Engineer: The target is a winged helix-turn-helix transcriptional regulator from an Anaerolineae bacterium: MPSIRKTTGQVDTDIFTAIAHPVRRQILDTLMQSDLSVTALSAPFDISRSAVSQHLSILMDSGLVVMEKRGREHFYHLRPENLNEVARWISQYEHFWQQKLDALGEYLDQMAAEDAQEGSA

The starting design is a 93-residue minibinder: SEKSLREILEERKEEAEELIEKIEEEREEGDPEGVLRDAKRIVALNASSLENYVDIYRLAGREYPEEKIEEFGKKRERVVEGAEKYVEAKRRQ

Predicted starting complex, target first:
């Protein structure tokens, strides 16, 4: 199961840290389409092959990606089941926003209405 | 080190709570431009968080509900419109 491991100096090995970087999310998007080698994964990104390999290492350390050797090439596979817990975890933030935006919208509407009434004499 | 997505989402929640309190103070102090500025910041925090929800659902092989996207959009519009009407009312003074 994915979990957050937050301490001072937390390393990039948990799932929440692994998916925080936009490039790593783009790598995961690409792997959703097919299993790919480092060379194939590097083609759409404007960063070095070594930088892509570093991102892949972080993704592998988190359990989101696994590597398989096919002949002389290494292919990378997405393990998406570890992200279901993250998606379920989001609902608490949805509830927060629903409640706060509704309350704020009502408050601001009432402020505007009260001032409009005060301006009429 | 990099912030986790959990930390990012939590920080946005905390900032929104602080800005809501600040809006109450700005109303009492007669600062309508502050109210509008901070309301716009709150809706931007929600929009950024929603983008992350869409990304996370997609990566988990799921589709984030379109109706929730539309509902949040309407809530954001209501907030900004209310703040703009408040600013307009105060500018007439």
């Amino acid at each position: 199961m994915p979990s957050i491991r937050k301490t001072t100096g937390q390393v990039d090995t948990d799932i929440f840290t692994a998916i925080a970087h936009p490039v790593r999310r783009q790598i995961l998007d690409t792997l959703m389409q097919s299993d790919l080698s480092v060379t194939a994964l590097s083609a759409p990104f404007d960063i070095s092959r070594s930088a892509v390999s570093q991102h892949l290492s972080i993704l592998m350390d988190s359990g989101l990606v696994v590597m398989e050797k096919r002949g002389r090439e290494h292919f990378y596979h997405l393990r998406p089941e570890n992200l279901n817990e993250v998606a379920r975890w989001i609902s608490q933030y949805e509830h927060f926003w629903q409640q706060k935006l509704d309350a704020l919208g009502e408050y601001l509407d009432q402020m505007a209405a009260e001032d409009a009434q005060e301006g009429s004499a | 080190s990099e912030k986790s997505l959990r930390e990012i989402l939590e920080e946005r929640k905390e900032e929104a709570e602080e800005l809501i309190e600040k809006i109450e103070e700005e109303r009492e102090e007669g600062d309508p431009e502050g109210v509008l500025r901070d309301a716009k910041r709150i809706v931007a925090l929600n929009a950024s968080s929603l983008e992350n929800y869409v990304d996370i659902y997609r990566l988990a092989g799921r589709e984030y509900p379109e109706e929730k996207i539309e509902e949040f959009g309407k809530k954001r519009e209501r907030v900004v419109e209310g703040a703009e009407k408040y600013v307009e009312a105060k500018r007439r003074q």

How does it sit?

Analyst: All structures and binding effects here are predicted, not measured. The binder's three helices lie along the target's long helical stretch bearing Y93, F96, W97, L101 and M111. Its N-terminal residues meet target F16 and I19, while the end of helix 2 reaches target R25, L28, D29 and L83.

Engineer: Is the mutant with E10R, R58L and A60P predicted to be the better binder?

Analyst: No, predicted comparable, so the start remains our reference. R10 in helix 1 gives up a hydrogen bond to target Y93, and L58 in helix 2 gives up a salt bridge to target D29. Proline rests against target L83 as alanine did. Neither polar link seems essential here.

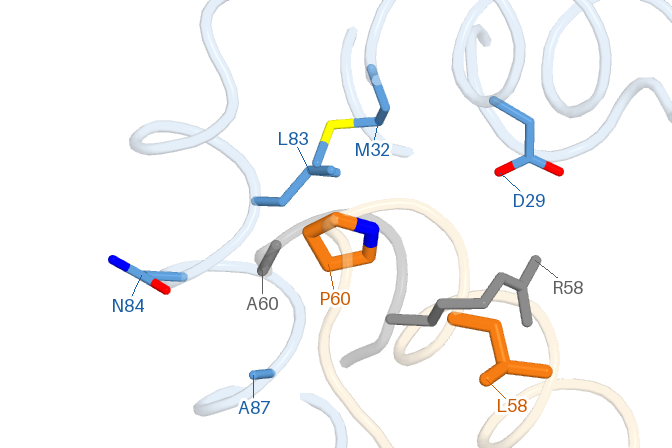
A60P and R58L near target D29 and L83, with old side chains gray, new ones orange and target residues blue. Throughout, dashed lines are the polar contacts of just the one model drawn; some don't hold up in repeat predictions, and the text doesn't count them.

Engineer: Might E11D, I56V and K85R be expected to bind more poorly?

Analyst: No; binding should be similar. Position 11 makes no lasting contact either way. Valine, a carbon smaller than isoleucine, still covers target V86, A87 and I90. R85 in helix 3 adds a salt bridge to target D109, without evident net benefit.

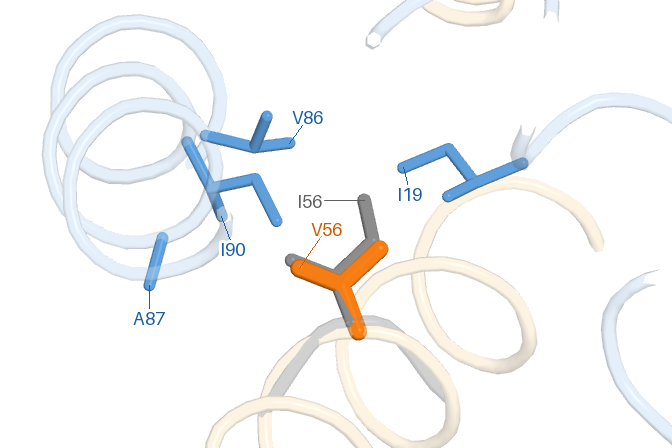
I56V among target I19, V86, A87 and I90.

Engineer: Quick sanity check on E10Q with P32A: gain, loss, or wash?

Analyst: A predicted wash. Glutamine keeps the hydrogen bond to target Y93, which needs no charge, and position 32 in helix 2 stays off the interface.

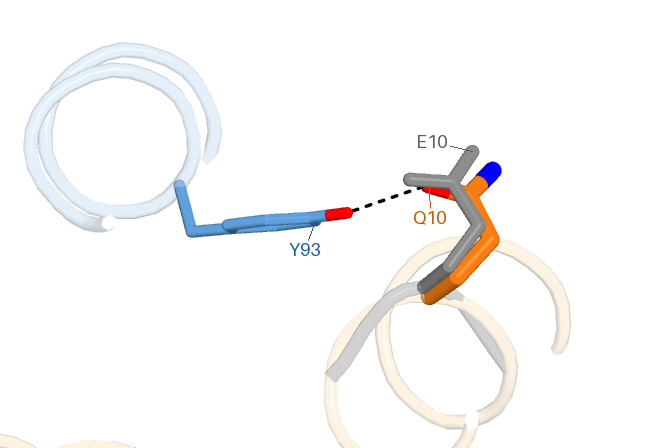
E10Q beside target Y93.

Engineer: Are E10Q, I56V and L59W together predicted to give a better binder?

Analyst: Yes, predicted better. Near the end of helix 2, L59 lay against target R25, L28 and D29. Tryptophan keeps R25 and L28, extends to target I19, M32 and L83, and hydrogen-bonds to D29. Q10 and V56 preserve their contacts, though binder D55 loses its salt bridge to target R25. A broad ring with an NH donor plausibly suits this greasy patch with an acidic edge, but L59W is not tested alone. All three substitutions enter the new reference.

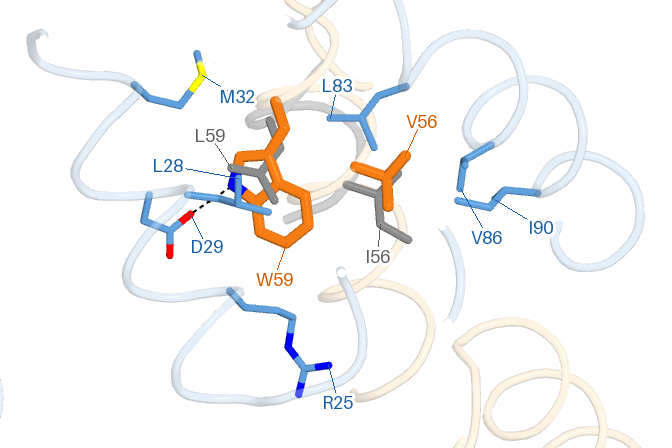
L59W and I56V with target R25, L28, D29, M32, L83 and I90.

Engineer: Might E17L with Y53F bind more poorly than that?

Analyst: No; similar binding is expected. L17 stays against target F96 and adds K100. In helix 2, F53 meets target I90, Y93 and E94 just as tyrosine does, suggesting the ring matters more than the hydroxyl. The reference stands.

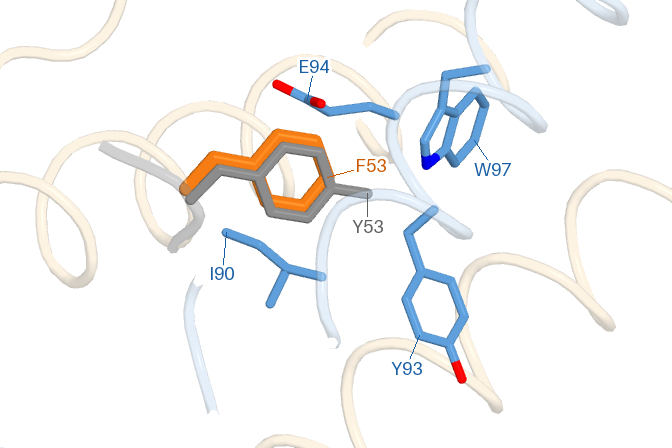
Y53F among target I90, Y93, E94 and W97.

Engineer: E24K with A89E: gain, loss, or wash?

Analyst: A wash, as modelled. Position 24 in helix 1 leans on target Y107 with either charge. E89 in helix 3 keeps target D115 and adds A116, while binder A83 slips off target L108. Neither substitution is kept.

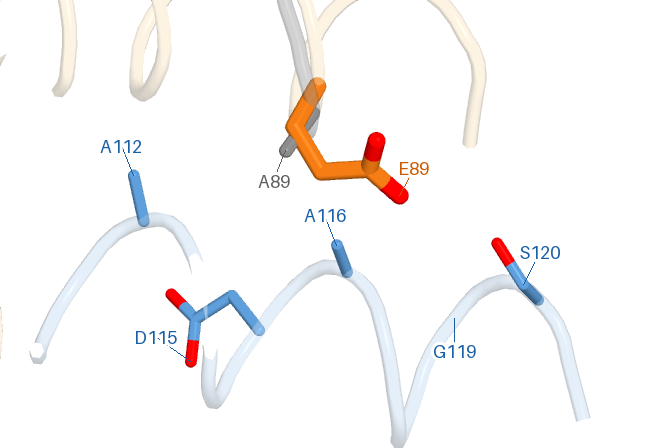
A89E near target A112, D115 and A116.

Engineer: Is the K13R, N46S and G61I mutant predicted to bind better?

Analyst: No, predicted far worse. R13 still meets target Y93 and F96, and S46 still meets target W97 and L101. I61, in the loop after helix 2, reaches target A87, where glycine only grazed target P80. Despite new contacts elsewhere, the binder's N-terminus loosens: S4 leaves target F16, and L5 loses both target I19 and its backbone hydrogen bond to F16. The loop may need glycine's flexibility, but the three effects cannot be separated.

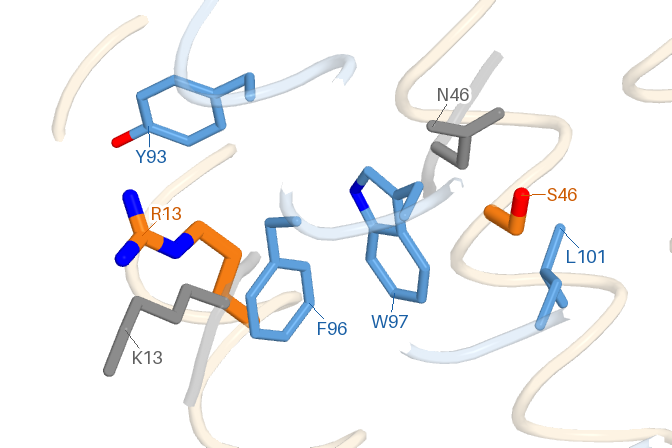
K13R and N46S with target Y93, F96, W97 and L101.

Engineer: Might E24K, Y53F and K85A be expected to weaken binding?

Analyst: No; it should be similar. K24 and F53 keep the partners of the residues they replace, and position 85 only brushes target A112 as lysine or alanine. Little changes, and the reference stays.

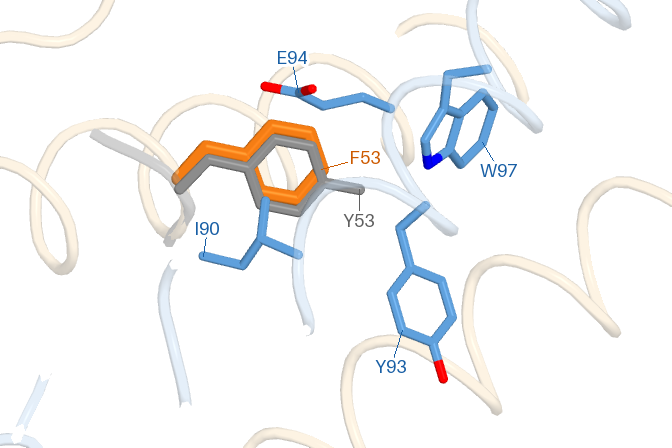
Y53F beside target I90, Y93, E94 and W97.

Engineer: Quick check on R12H with A89E: gain, loss, or wash?

Analyst: A predicted gain, and both join the reference. Position 12 in helix 1 only skims target W97 before and after, while position 89 shifts from target D115 to A116. Elsewhere, binder S49 meets target W97, and binder N52 and D55 form a hydrogen bond and a salt bridge, respectively, with target R25. The substituted residues' own contacts hardly explain the gain, and A89E was neutral alongside E24K, so neither earns sole credit.

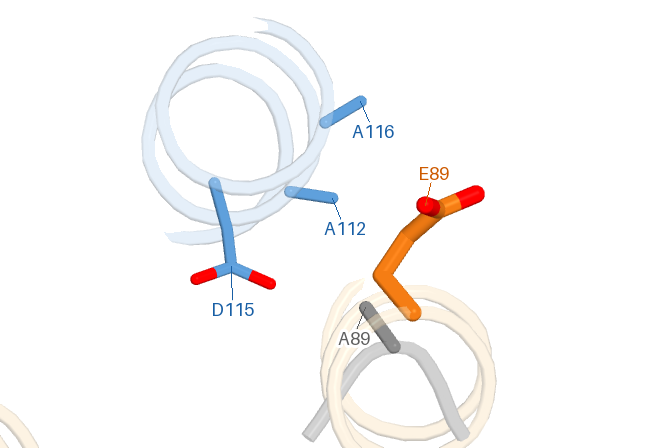
A89E beside target A112, D115 and A116.

Engineer: Is the mutant with L5M, R6L and L9Y predicted to be better?

Analyst: No, predicted worse. At the start of helix 1, M5 adds target A20 and L6 adds target M1, both retaining their earlier partners. But Y9 loses target W89, binder S49 leaves target W97, and binder Y53 leaves target Y93. Perhaps the fit against these aromatics matters more than extra reach at the edge.

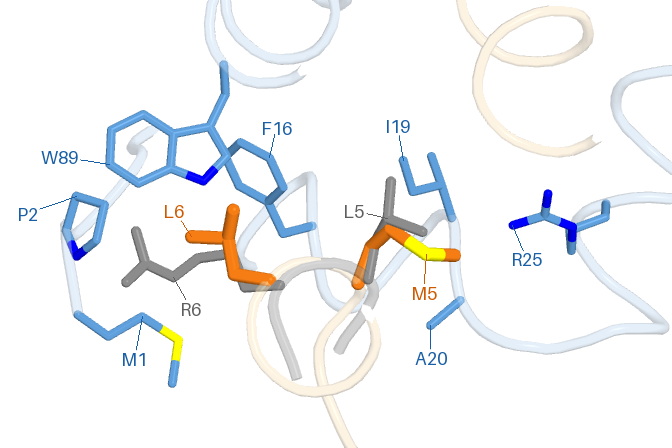
L5M and R6L near target M1, F16, I19, A20 and W89.

Engineer: Might K3I with F72W bind more poorly?

Analyst: No; the prediction is about level. Position 3, in the N-terminal loop, remains marginal. In helix 3, W72 keeps target W97 and Q98 and adds E94 and L101. There appears to be room for a larger ring, but no clear reward.

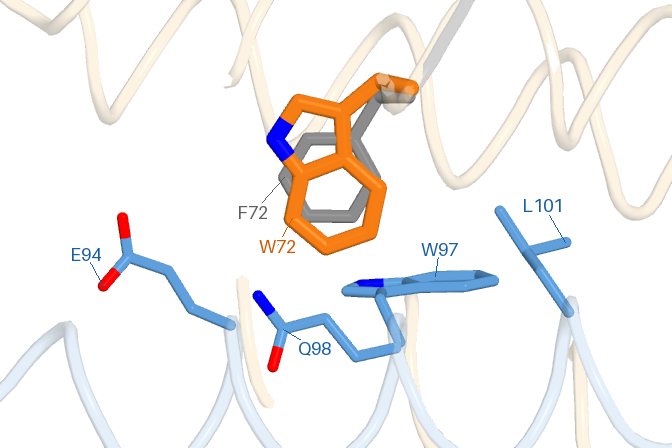
F72W among target E94, W97, Q98 and L101.

Engineer: Gain, loss, or wash for R27K with Y53F?

Analyst: A computed wash. K27 stays on target M111 but drops the salt bridge to target E114. F53 cannot make tyrosine's hydrogen bond to target W97 and rests against that ring instead. Both polar links look dispensable.

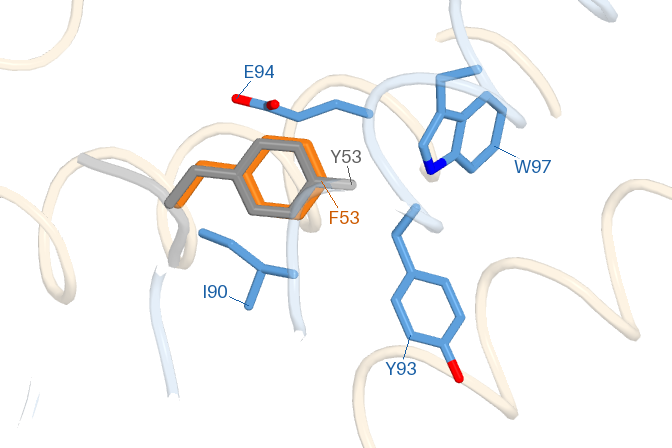
Y53F with target I90, Y93, E94 and W97.

Engineer: Are R58Y, W59Y and K90H predicted to improve binding?

Analyst: No, predicted worse. Y58 trades the salt bridge to target D29 for contact with M32. Y59 reaches target I19 and hydrogen-bonds to the backbone of target R25, but loses M32, L83 and the hydrogen bond to D29. H90, late in helix 3, gives up the salt bridge to target D115. Any of these losses could contribute.

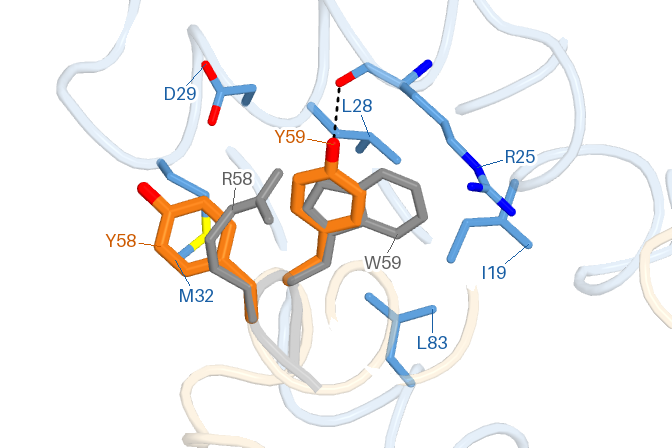
W59Y and R58Y near target R25, L28, D29, M32 and L83.

Engineer: Might L5A, A16V and E17Q be expected to bind more poorly?

Analyst: Yes, much poorer binding is expected. A5 keeps target I19 and the backbone hydrogen bond to target F16, but no longer nestles against that phenylalanine. V16 still meets target F96 and W97, while Q17 leaves F96 to hydrogen-bond with target K100. Binder S4 and I20 also lose target T17 and K100, respectively. Lost hydrophobic burial at 5 or crowding by branched valine at 16 could be responsible.

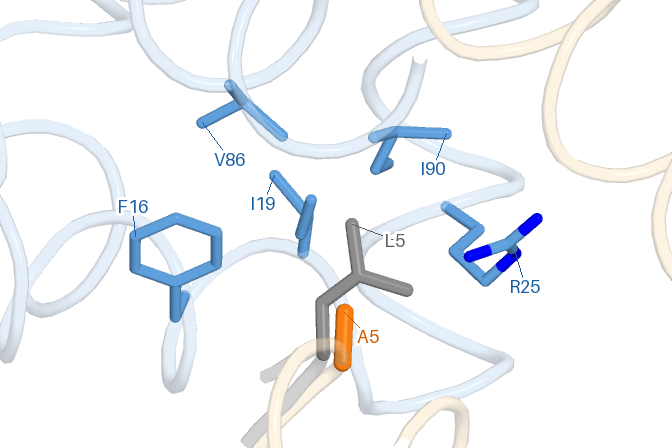
L5A near target F16, I19, V86 and I90.

Engineer: Sanity check on A39L with Y86W: gain, loss, or wash?

Analyst: A predicted wash. L39 in helix 2 reaches target L104 and L108, where alanine hardly made contact. W86 keeps target M111 and exchanges A112 for a hydrogen bond to target D115. Losses elsewhere, including binder V35 against target M111, may offset these additions.

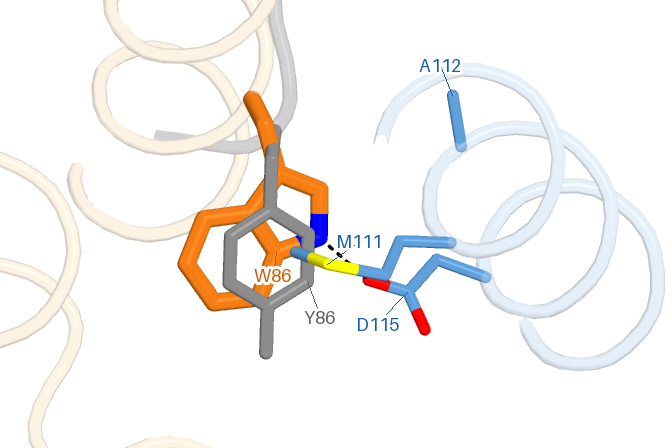
Y86W beside target M111, A112 and D115.

Engineer: Is W59F with A60V predicted to be the better binder?

Analyst: No, predicted far worse. F59 lies against target I19, R25, L28 and D29, but misses M32 and L83 and has no side-chain donor for D29. V60 still touches target L83. The smaller ring may underfill the patch, though valine's bulk and weaker helix preference could also hurt.

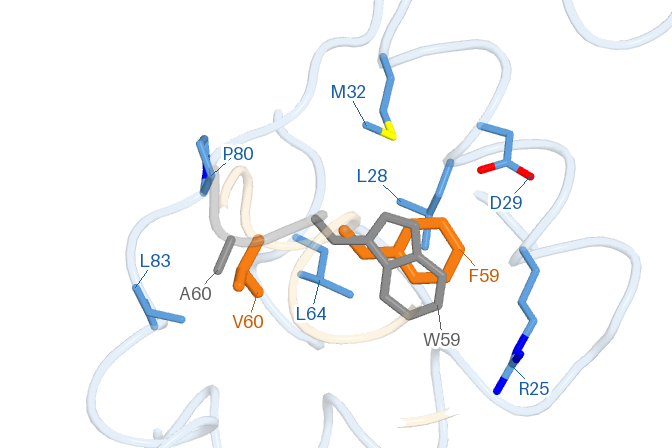
W59F and A60V among target R25, L28, D29, M32 and L83.

Engineer: Might K13M with W59Q bind more poorly?

Analyst: Yes, far poorer binding is expected. M13 preserves lysine's contacts with target Y93 and F96. Q59 keeps target R25 and L28 and bonds to the R25 backbone, but loses M32, L83 and the hydrogen bond to D29. Binder Q10 and N52 lose their hydrogen bonds to the target too. A donor without a broad hydrophobic face seems insufficient, although K13M may share the blame.

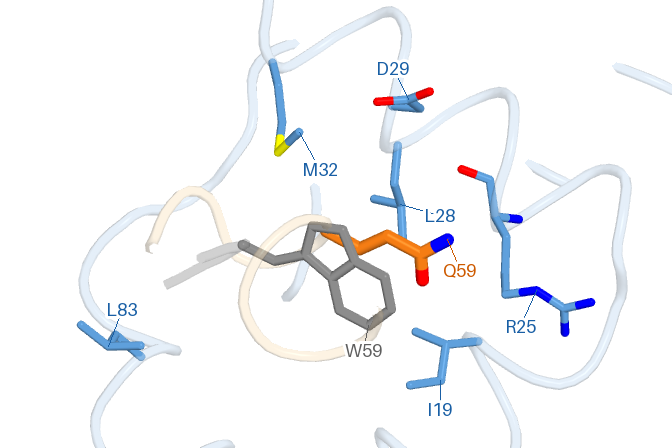
W59Q with target R25, L28, D29, M32 and L83.

Engineer: A16G with K68F: gain, loss, or wash?

Analyst: A wash in the predictions. Glycine gives up most of alanine's contact with target F96 and W97, and F68 in helix 3 loses the salt bridge to target E94. The contacts don't explain why this costs so little.

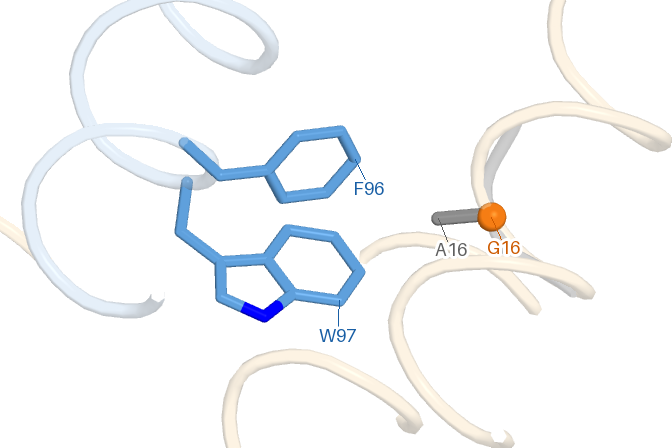
A16G beside target F96 and W97.

Engineer: Is the E24Q, N46I and A83E mutant predicted to bind better?

Analyst: No, predicted worse. Q24 stays on target Y107, and I46 on target W97 and L101, although neighbouring binder L45 loses W97. In helix 3, E83 largely loses alanine's contact with target L108. A charge facing leucine may be unfavorable, as may a branched residue at 46; neither is isolated.

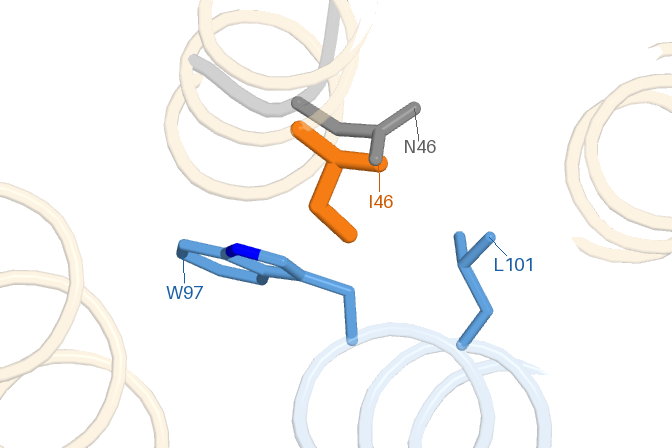
N46I beside target W97 and L101.

Engineer: Which design comes out best overall?

Analyst: The reference carrying E10Q, R12H, I56V, L59W and A89E. It is predicted to bind far better than the start, with a confidently modelled interface: SEKSLREILQEHKEEAEELIEKIEEEREEGDPEGVLRDAKRIVALNASSLENYVDVYRWAGREYPEEKIEEFGKKRERVVEGAEKYVEEKRRQ

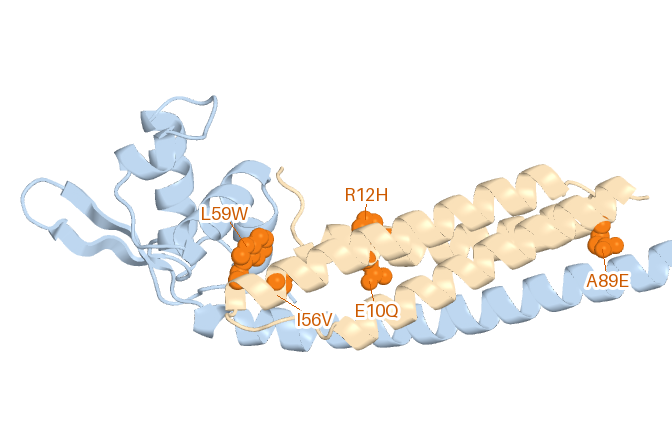
The whole final complex, with the target pale blue, the binder pale orange and side chains that differ from the start as orange spheres.

Engineer: What does this target want from a binder?

Analyst: The predictions favor tryptophan at binder position 59, spanning target L28, M32 and L83 while hydrogen-bonding to D29. Mutants replacing it with tyrosine, phenylalanine or glutamine all fare worse, though each carries other substitutions. They also favor an intact N-terminal grip, with binder L5 on target F16 and I19 and binder L9 on target W89 and Y93.

Along the target's long helical stretch, the binder presents aromatic rings at 53, 72 and 86, each with some latitude, and valine or isoleucine at 56. Position 24 accepts either charge, and the salt bridges from 27, 58 and 68 each disappear in a mutant with no clear predicted cost.

The combinations to avoid include those that shrink binder L5, enlarge A16, replace N46 or loop G61, or put a charge at 83, though these are suspects and not isolated causes. Extra contacts alone often leave predicted binding unchanged.